Mutating a minibinder against the bacterial protein HspR

The starting design is a helical minibinder of 94 residues, and its target is the putative heat shock protein HspR.

Target sequence: MKNLKREESEYMPDIKGDPRDFYEPVYTIGVAAAKLGVSVHTLRLYETEGLIIPYKTDSGRRLYSDLELEKVKCIKKMIQEEGLNFEGIRRLLAFVPCFKLRKCNTSHGAKCPAYNIKTRPCWATEEKCADPYPSCRDCPVYRKIVSCEDVQNLVYRSFCQS

Starting binder: SRNMKTLVRKYLKLFPYPQKSEEGKDHFVFVVVSVLEELARKGQKEELELFLKGLKKILSSVSEEDGREMVRRMKKELKRRGSYELAKKVEELL

Folding the sequences together gives this model.
């Protein structure tokens, strides 16, 4: 009782300008869908297809952060403006260079099963990450790929910069 | 899906920069050889040639020494994977 209510209460105050507002899971699926101009079904589909990871409360309720809202905007753009389907989006994200985005104590690229999956991002694979966070939602790899510009700059271009 | 041409153009748009670190070089090789194998496996000949043409342009944007090294690494990895016909195609990028 207290943990669930305390969690929701702690996220409801006016914390505008708080550095953590962007990652805080505060939107219910209905509110998130309304803000994005999409159906609730669309958001569930994006989750099922492995494109976003909503926060799940102890009761199983899904909450979204501004991070997920921005990710959905990019997914919509890739589908509507660039003509990609879900498979194409997953394949673009499959080449995320985790070694540039986080520390990993055990993986060396070719040795990590999740890194070697070529068809989907590591958070959407059934292969085990060699150095997992408790939730992939908390991993810098998931958190730093926010916009379509980030896909371009962090996934593909960052290799060219020291 | 059948959006392979769009995906190839997106890959090529995203690959404009030379690689500086050994990890970056390894990742570039991993991405490139993986895309080459997927296109070949799916029989996407037009998309494969489009990708190879774009790779040649990318390799032309770096020093001759760096271009030869990247091709050497790609060829080695393709041979390790048993993709000998693709290794020949990559050697022709120089």
């Amino acid at each position: 009782m207290k943990n669930l209510k305390r969690e929701e209460s702690e996220y409801m105050p006016d914390i505008k300008g708080d550095p953590r507002d962007f990652y805080e899971p505060v939107y219910t699926i209905g509110v998130a869908a309304a803000k994005l101009g999409v159906s609730v079904h669309t958001l569930r589909l994006y989750e099922t297809e492995g494109l976003i990871i909503p926060y799940k409360t102890d009761s199983g309720r899904r909450l979204y952060s501004d991070l997920e809202l921005e990710k959905v905007k990019c997914i919509k753009k890739m589908i509507q403006e660039e003509g990609l389907n879900f498979e194409g989006i997953r394949r673009l994200l499959a080449f995320v260079p985790c070694f540039k985005l986080r520390k990993c104590n055990t993986s060396h690229g070719a040795k990590c099963p999740a890194y070697n999956i070529k068809t989907r991002p590591c958070w959407a694979t059934e292969e085990k990450c060699a150095d997992p966070y408790p939730s992939c939602r908390d991993c810098p790899v998931y958190r730093k790929i926010v916009s379509c510009e980030d896909v371009q700059n962090l996934v593909y271009r960052s290799f060219c910069q020291s | 899906s059948r959006n392979m041409k769009t995906l190839v153009r997106k890959y090529l748009k995203l690959f404009p920069y030379p690689q500086k670190s050994e990890e970056g070089k390894d990742h570039f090789v991993f991405v490139v050889v993986s895309v080459l194998e997927e296109l070949a496996r799916k029989g996407q000949k037009e998309e494969l040639e489009l990708f190879l043409k774009g790779l040649k342009k990318i390799l032309s944007s770096v020093s001759e020494e760096d271009g030869r090294e990247m091709v050497r690494r790609m060829k080695k990895e393709l041979k390790r994977r048993g993709s000998y016909e693709l290794a020949k195609k990559v050697e022709e990028l120089l």

All structures and binding effects described here are computed, and none has been measured.

The binder rests mainly on its first two helices. On helix 1, L7 and Y11 lie against target L92 and its neighbours, while K10 forms a salt bridge with target E82. Helix 2 runs across target F95, with H27 at one end of the contact and E38, paired with target R91, near the other. Each mutant is made from, and compared with, the best design so far, called the parent sequence.

We begin with Y17W, on helix 1, where the tyrosine touches target C160. Relative to the parent sequence, predicted binding deteriorates. The mutant cannot be placed reliably on the target, so its contacts are unknown. The larger indole ring may fit poorly here, and Y17 stays.

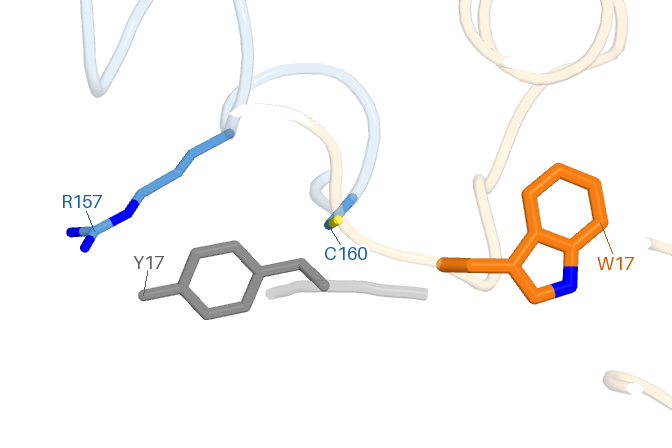
Y17W overlaid on the parent's pose near target R157 and C160, with the old side chain gray, the new one orange and target residues blue. Only one of the repeated predictions is pictured each time, with dashes for its possible hydrogen bonds; the text goes by what most predictions agree on, which may be fewer bonds.

H27N alters a histidine on helix 2 that hydrogen-bonds to target Y115 and the backbone of F95, and also lies against P97, F99 and F159. The mutant's predicted affinity is far lower than the parent's. No dependable binding arrangement emerges. Asparagine can form hydrogen bonds, but it probably lacks the reach and flat ring needed to fill this site.

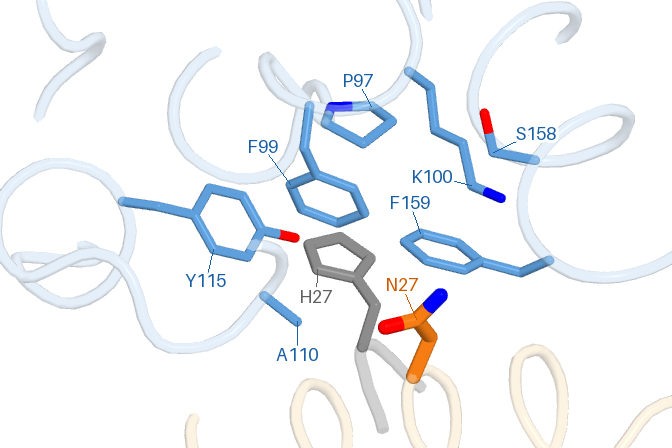
H27N among target P97, F99, Y115 and F159.

M74L changes a helix 4 residue with no lasting contact with the target. Under this mutation, computed affinity holds roughly steady. Leucine also stays off the target, although binder E38 now sits near the like-charged target E87. Trading one hydrophobic residue for another away from the interface seems to matter little, and M74 is kept.

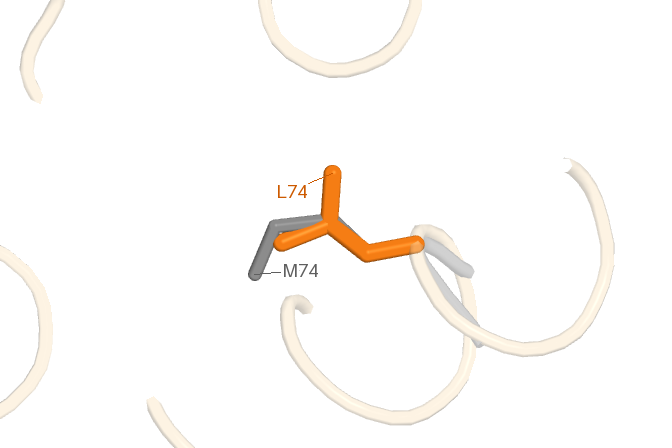
M74L, with no target residue close enough to show.

K79R is also on helix 4, where the lysine makes no regular target contact. For this mutant, the predicted strength of binding is about the same. Arginine preserves the charge and finds no partner either. Binder L14 loses touch with target Y156, at no evident cost, and the parent stands.

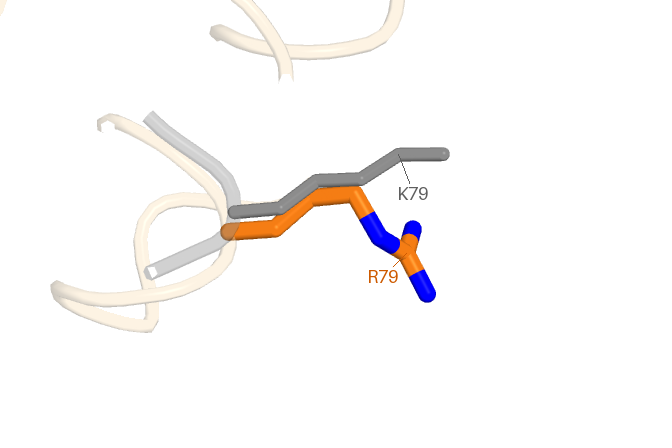
K79R, with no target residue in range.

L39M replaces a helix 2 leucine that does not consistently reach the target. Carrying it, the modelled complex appears far more stable than the parent's. Methionine packs against target R91, and the whole binder shifts. Binder R2 now meets target E82 and G83 and hydrogen-bonds to the backbone of E81, while binder L7, Y11 and L14 give up contacts with target G88, L92 and Y156, respectively.

The longer, more flexible side chain plausibly reaches the hydrocarbon portion of the arginine, though the gain may owe as much to the new seating. L39M is carried forward into the parent sequence.

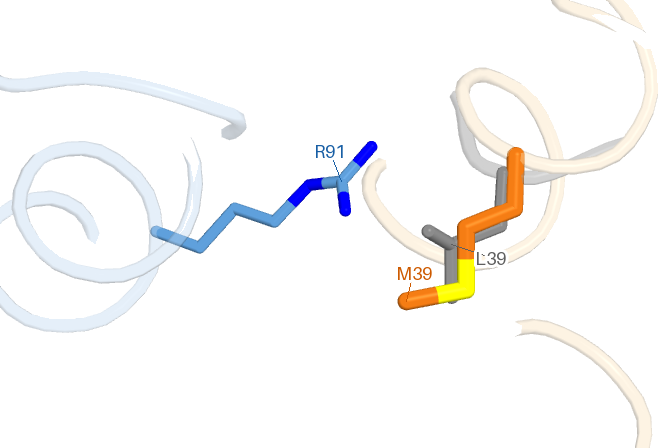
L39M beside target R91, with the old binder overlaid on the new pose.

The next mutant combines R9Y, K10M and S21W. On helix 1, R9 has no steady partner, whereas K10 pairs with target E82 and lies on L84 and L92; S21, in a loop, grazes target F159. Together, the mutations make predicted binding deteriorate sharply.

Y9 stays off the target and M10 keeps only L92, while W21 spreads over target F99, K100, S158 and F159. Binder R2 and N3 also lose contacts. The missing salt bridge is a reasonable suspect, but the three effects cannot be separated. Added contact surface evidently does not guarantee a better prediction.

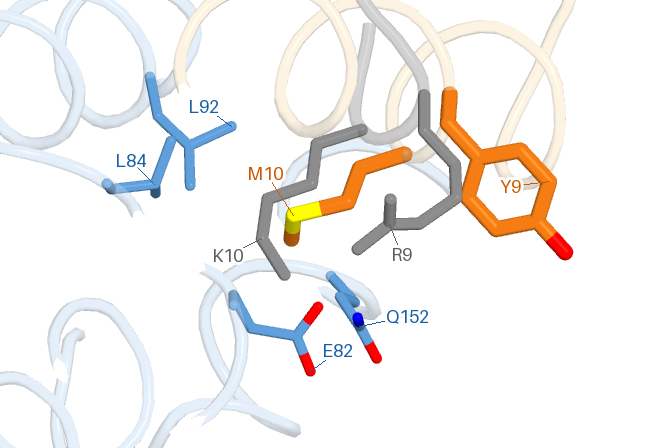
K10M and R9Y near target E82, L84, L92 and Q152.

K56R lies on helix 3, where the lysine has no sustained target contact. The mutant's affinity is predicted to be about that of the parent sequence. Arginine is likewise out of contact and carries the same charge, so the target probably senses little difference. K56 remains.

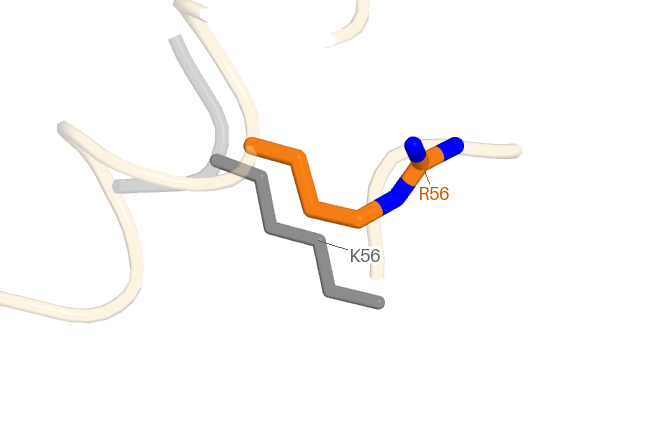
K56R, with no target residue nearby.

K10Y, H27W and E38Y together replace the partner of target E82, the histidine beside target F95, and a glutamate that now forms salt bridges with target R91 and R120 and a hydrogen bond with T119. Under these mutations, computed affinity goes down steeply.

Y10 packs against target E82, L84, L92 and C148. W27 retains the bond to the backbone of target F95 and reaches V155, but leaves Y115. Y38 hydrogen-bonds to target E87 and leans on R91. Neither tyrosine can form a salt bridge, so lost charge pairing is a likely contributor, though no single mutation can be blamed.

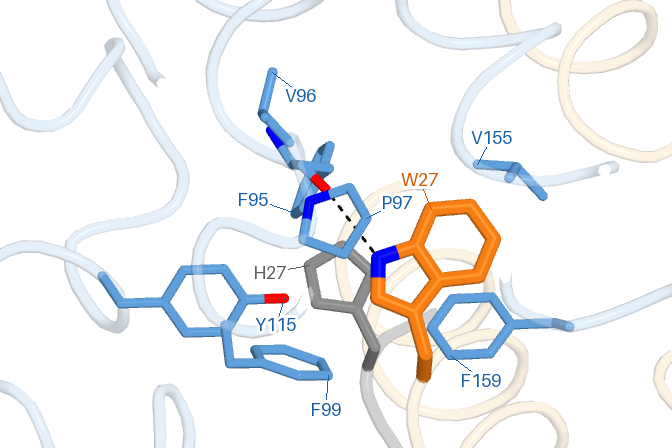
H27W among target F95, P97, F99, Y115, V155 and F159.

Another mutant brings together L7T, E38K and Q44M. L7 rests on target R91 and L92, E38 bridges R91 and R120, and the loop residue Q44 hydrogen-bonds to target E87 and R91. The predicted strength of binding shrinks greatly, and the binder's placement becomes uncertain. Lysine would bring positive charge to two arginines, threonine offers less hydrophobic surface, and methionine cannot reproduce glutamine's hydrogen bonds. Any of these could contribute.

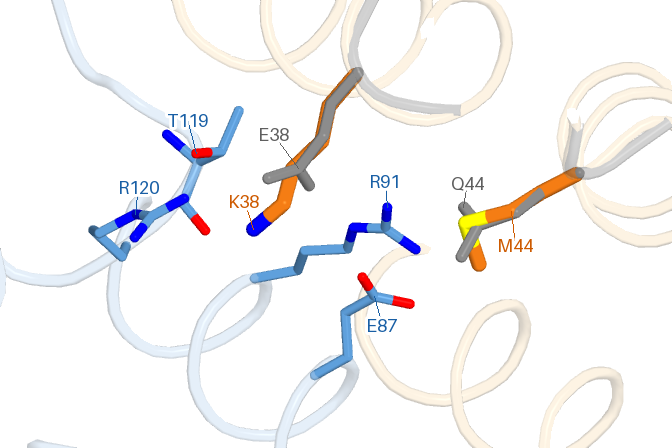
E38K and Q44M overlaid on the parent's pose near target E87, R91, T119 and R120.

H27L returns to the histidine that hydrogen-bonds to target F95 and Y115 amid mostly aromatic neighbours. With leucine there, the modelled complex appears far less stable than the parent's. No trustworthy pose is found. Leucine is hydrophobic, but it has neither a ring nor a hydrogen-bonding side chain. Taken with H27N, this suggests that the site needs shape and polarity together.

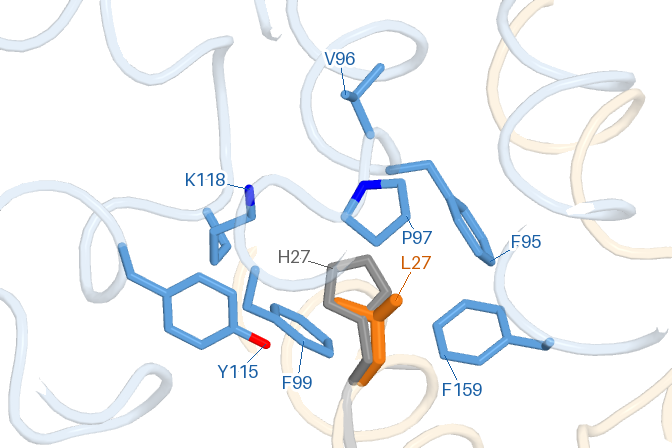
H27L overlaid on the parent's pose among target F95, P97, F99, Y115 and F159.

F30N removes a helix 2 ring that lies against target Y115 and N116. Relative to the parent sequence, predicted binding is essentially unchanged. Asparagine hydrogen-bonds to the backbone of target Y115, and binder R9 gains a salt bridge with target E82. These may offset the lost packing, or the ring may contribute little. The mutation is not adopted.

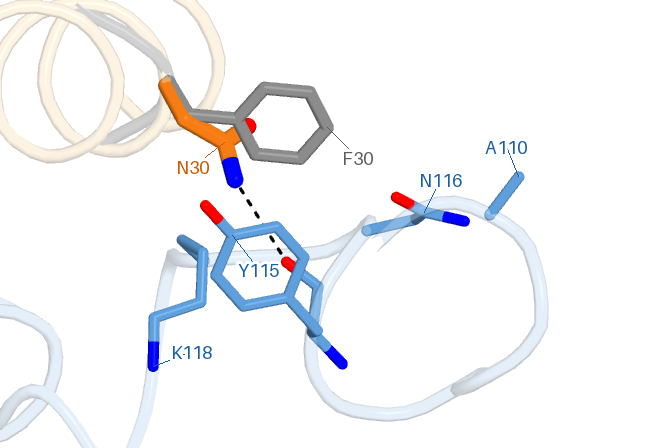
F30N beside target Y115, N116 and K118.

F30N is then tried with E46R on helix 3 and E85D on helix 5. Of the original residues, only F30 has steady target contacts, at Y115 and N116. Predicted affinity is again about the same as the parent's. N30 now merely brushes target K118, and R46 and D85 stay clear. Binder E23 gains contact with target F159, while P18 loses both F95 and F159. The earlier hydrogen bond from N30 thus seems dispensable, and the parent is unchanged.

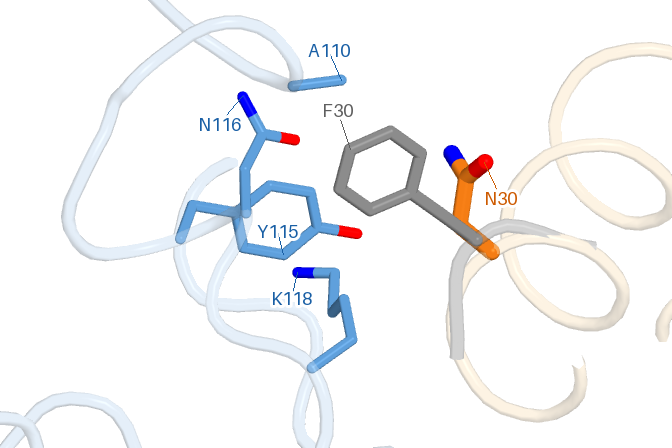
F30N in the triple mutant, near target Y115, N116 and K118.

S34V changes a small helix 2 residue that sits against target K118. Under this mutation, computed affinity goes down drastically. The mutant has no well-defined pose, so the cause must be inferred. Valine is branched and lacks a hydroxyl, and it may crowd a close approach to the target or remove a useful polar group.

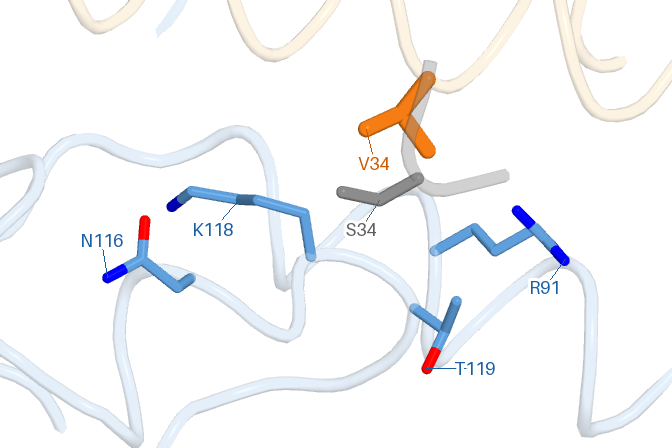
S34V near target R91, N116, K118 and T119.

F28M, S34K and V35A all fall on helix 2, where the original residues touch target F95, K118 and R91, respectively. For this mutant, the predicted strength of binding shrinks severely, and no reliable complex is obtained. Lysine at 34 would put bulk and positive charge beside target K118, consistent with a preference for a small residue. The other two mutations could also weaken packing, so the cause remains open.

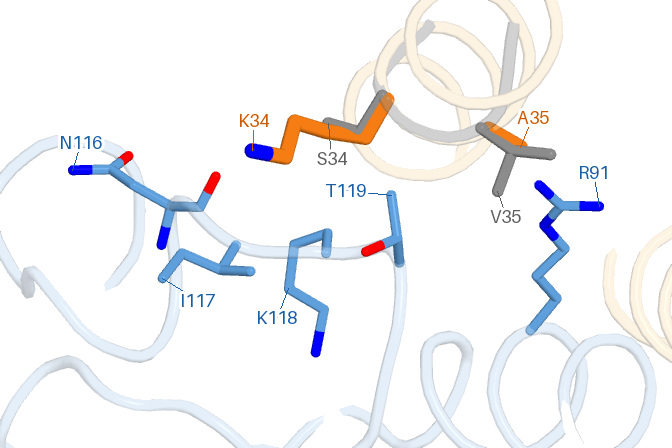
S34K and V35A overlaid on the parent's pose near target R91, K118 and T119.

L7M swaps the helix 1 leucine that rests on target R91 and L92. Carrying it, the modelled complex appears about as stable as the parent's. Methionine keeps R91 but not L92, and binder P18 loses target F95. A hydrophobic side chain of similar size seems adequate here, and L7 is retained.

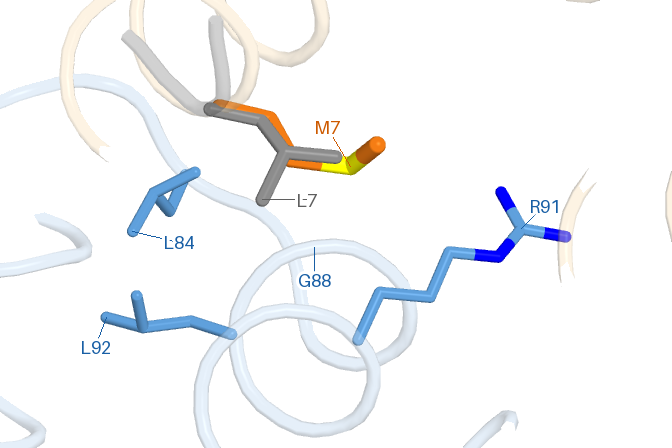
L7M near target L84, G88, R91 and L92.

F30T again replaces the ring lying on target Y115 and N116. Predicted binding persists at about the parent's level. Threonine touches target Y115 and K118, supporting the inference that this position does not need an aromatic residue. With no clear gain, the parent stands.

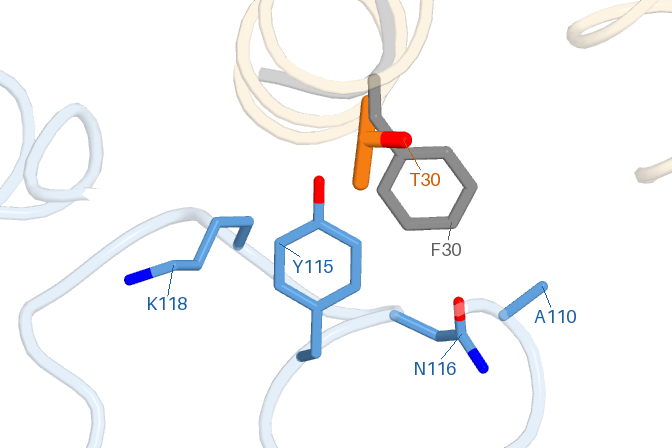
F30T beside target Y115, N116 and K118.

P18L, F30K and M70S are made together. P18, on helix 1, touches target F95 and F159; F30 meets Y115 and N116; and M70, on helix 4, has no steady target contact. The mutant's predicted affinity is higher than the parent's.

Leucine keeps both of proline's partners and adds target V155. K30 only skims the target, and S70 stays away. Binder E23 gains target K100 and F159, while H27 lets go of Y115, so that contact appears nonessential. Fuller hydrophobic packing by L18 is an attractive explanation, but no mutant tests it alone. All three mutations are carried forward.

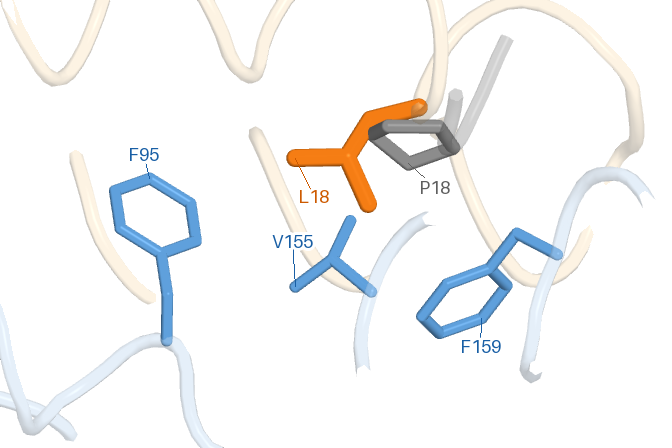
P18L against target F95, V155 and F159.

The best design overall therefore carries P18L, F30K, L39M and M70S. It has a confidently modelled interface and is predicted to bind far better than the starting design.

Final binder: SRNMKTLVRKYLKLFPYLQKSEEGKDHFVKVVVSVLEEMARKGQKEELELFLKGLKKILSSVSEEDGRESVRRMKKELKRRGSYELAKKVEELL

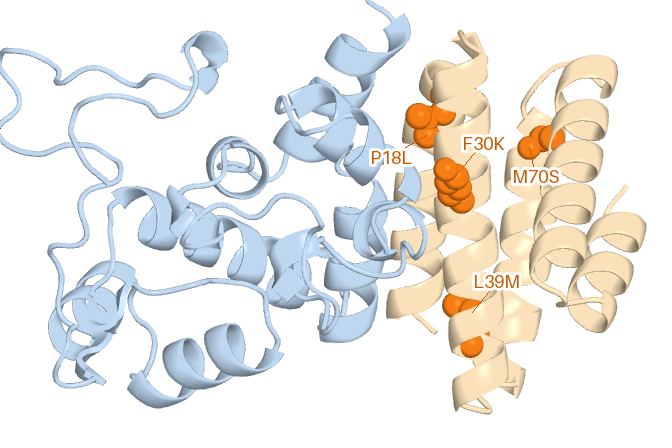
The final complex, with the target pale blue, the binder pale orange and side chains that differ from the start as orange spheres.

The predictions favor a binder that covers the hydrophobic surface around target F95, V155 and F159. Binder Y11, L14, L18, F28 and V31 do this in the final model, with Y17 alongside and L7, or an equally tolerated methionine, toward target R91. They favor histidine at 27, which combines ring packing with a hydrogen bond to the backbone of target F95, and serine at 34, which bonds to the backbone of target K118. Methionine at 39, against target R91, gives the only predicted gain traceable to a single mutation.

Around this centre, the favored designs keep complementary polar groups: binder K10 against target E82, E38 against target R91 and R120, and Q44 against target E87 and R91. Evidence for these comes only from combined mutations. Position 30 tolerates several polar residues, and conservative swaps away from the interface change little. The predictions argue against tryptophan at 17, asparagine or leucine at 27, enlarging residue 34, and trading salt bridges for extra bulk.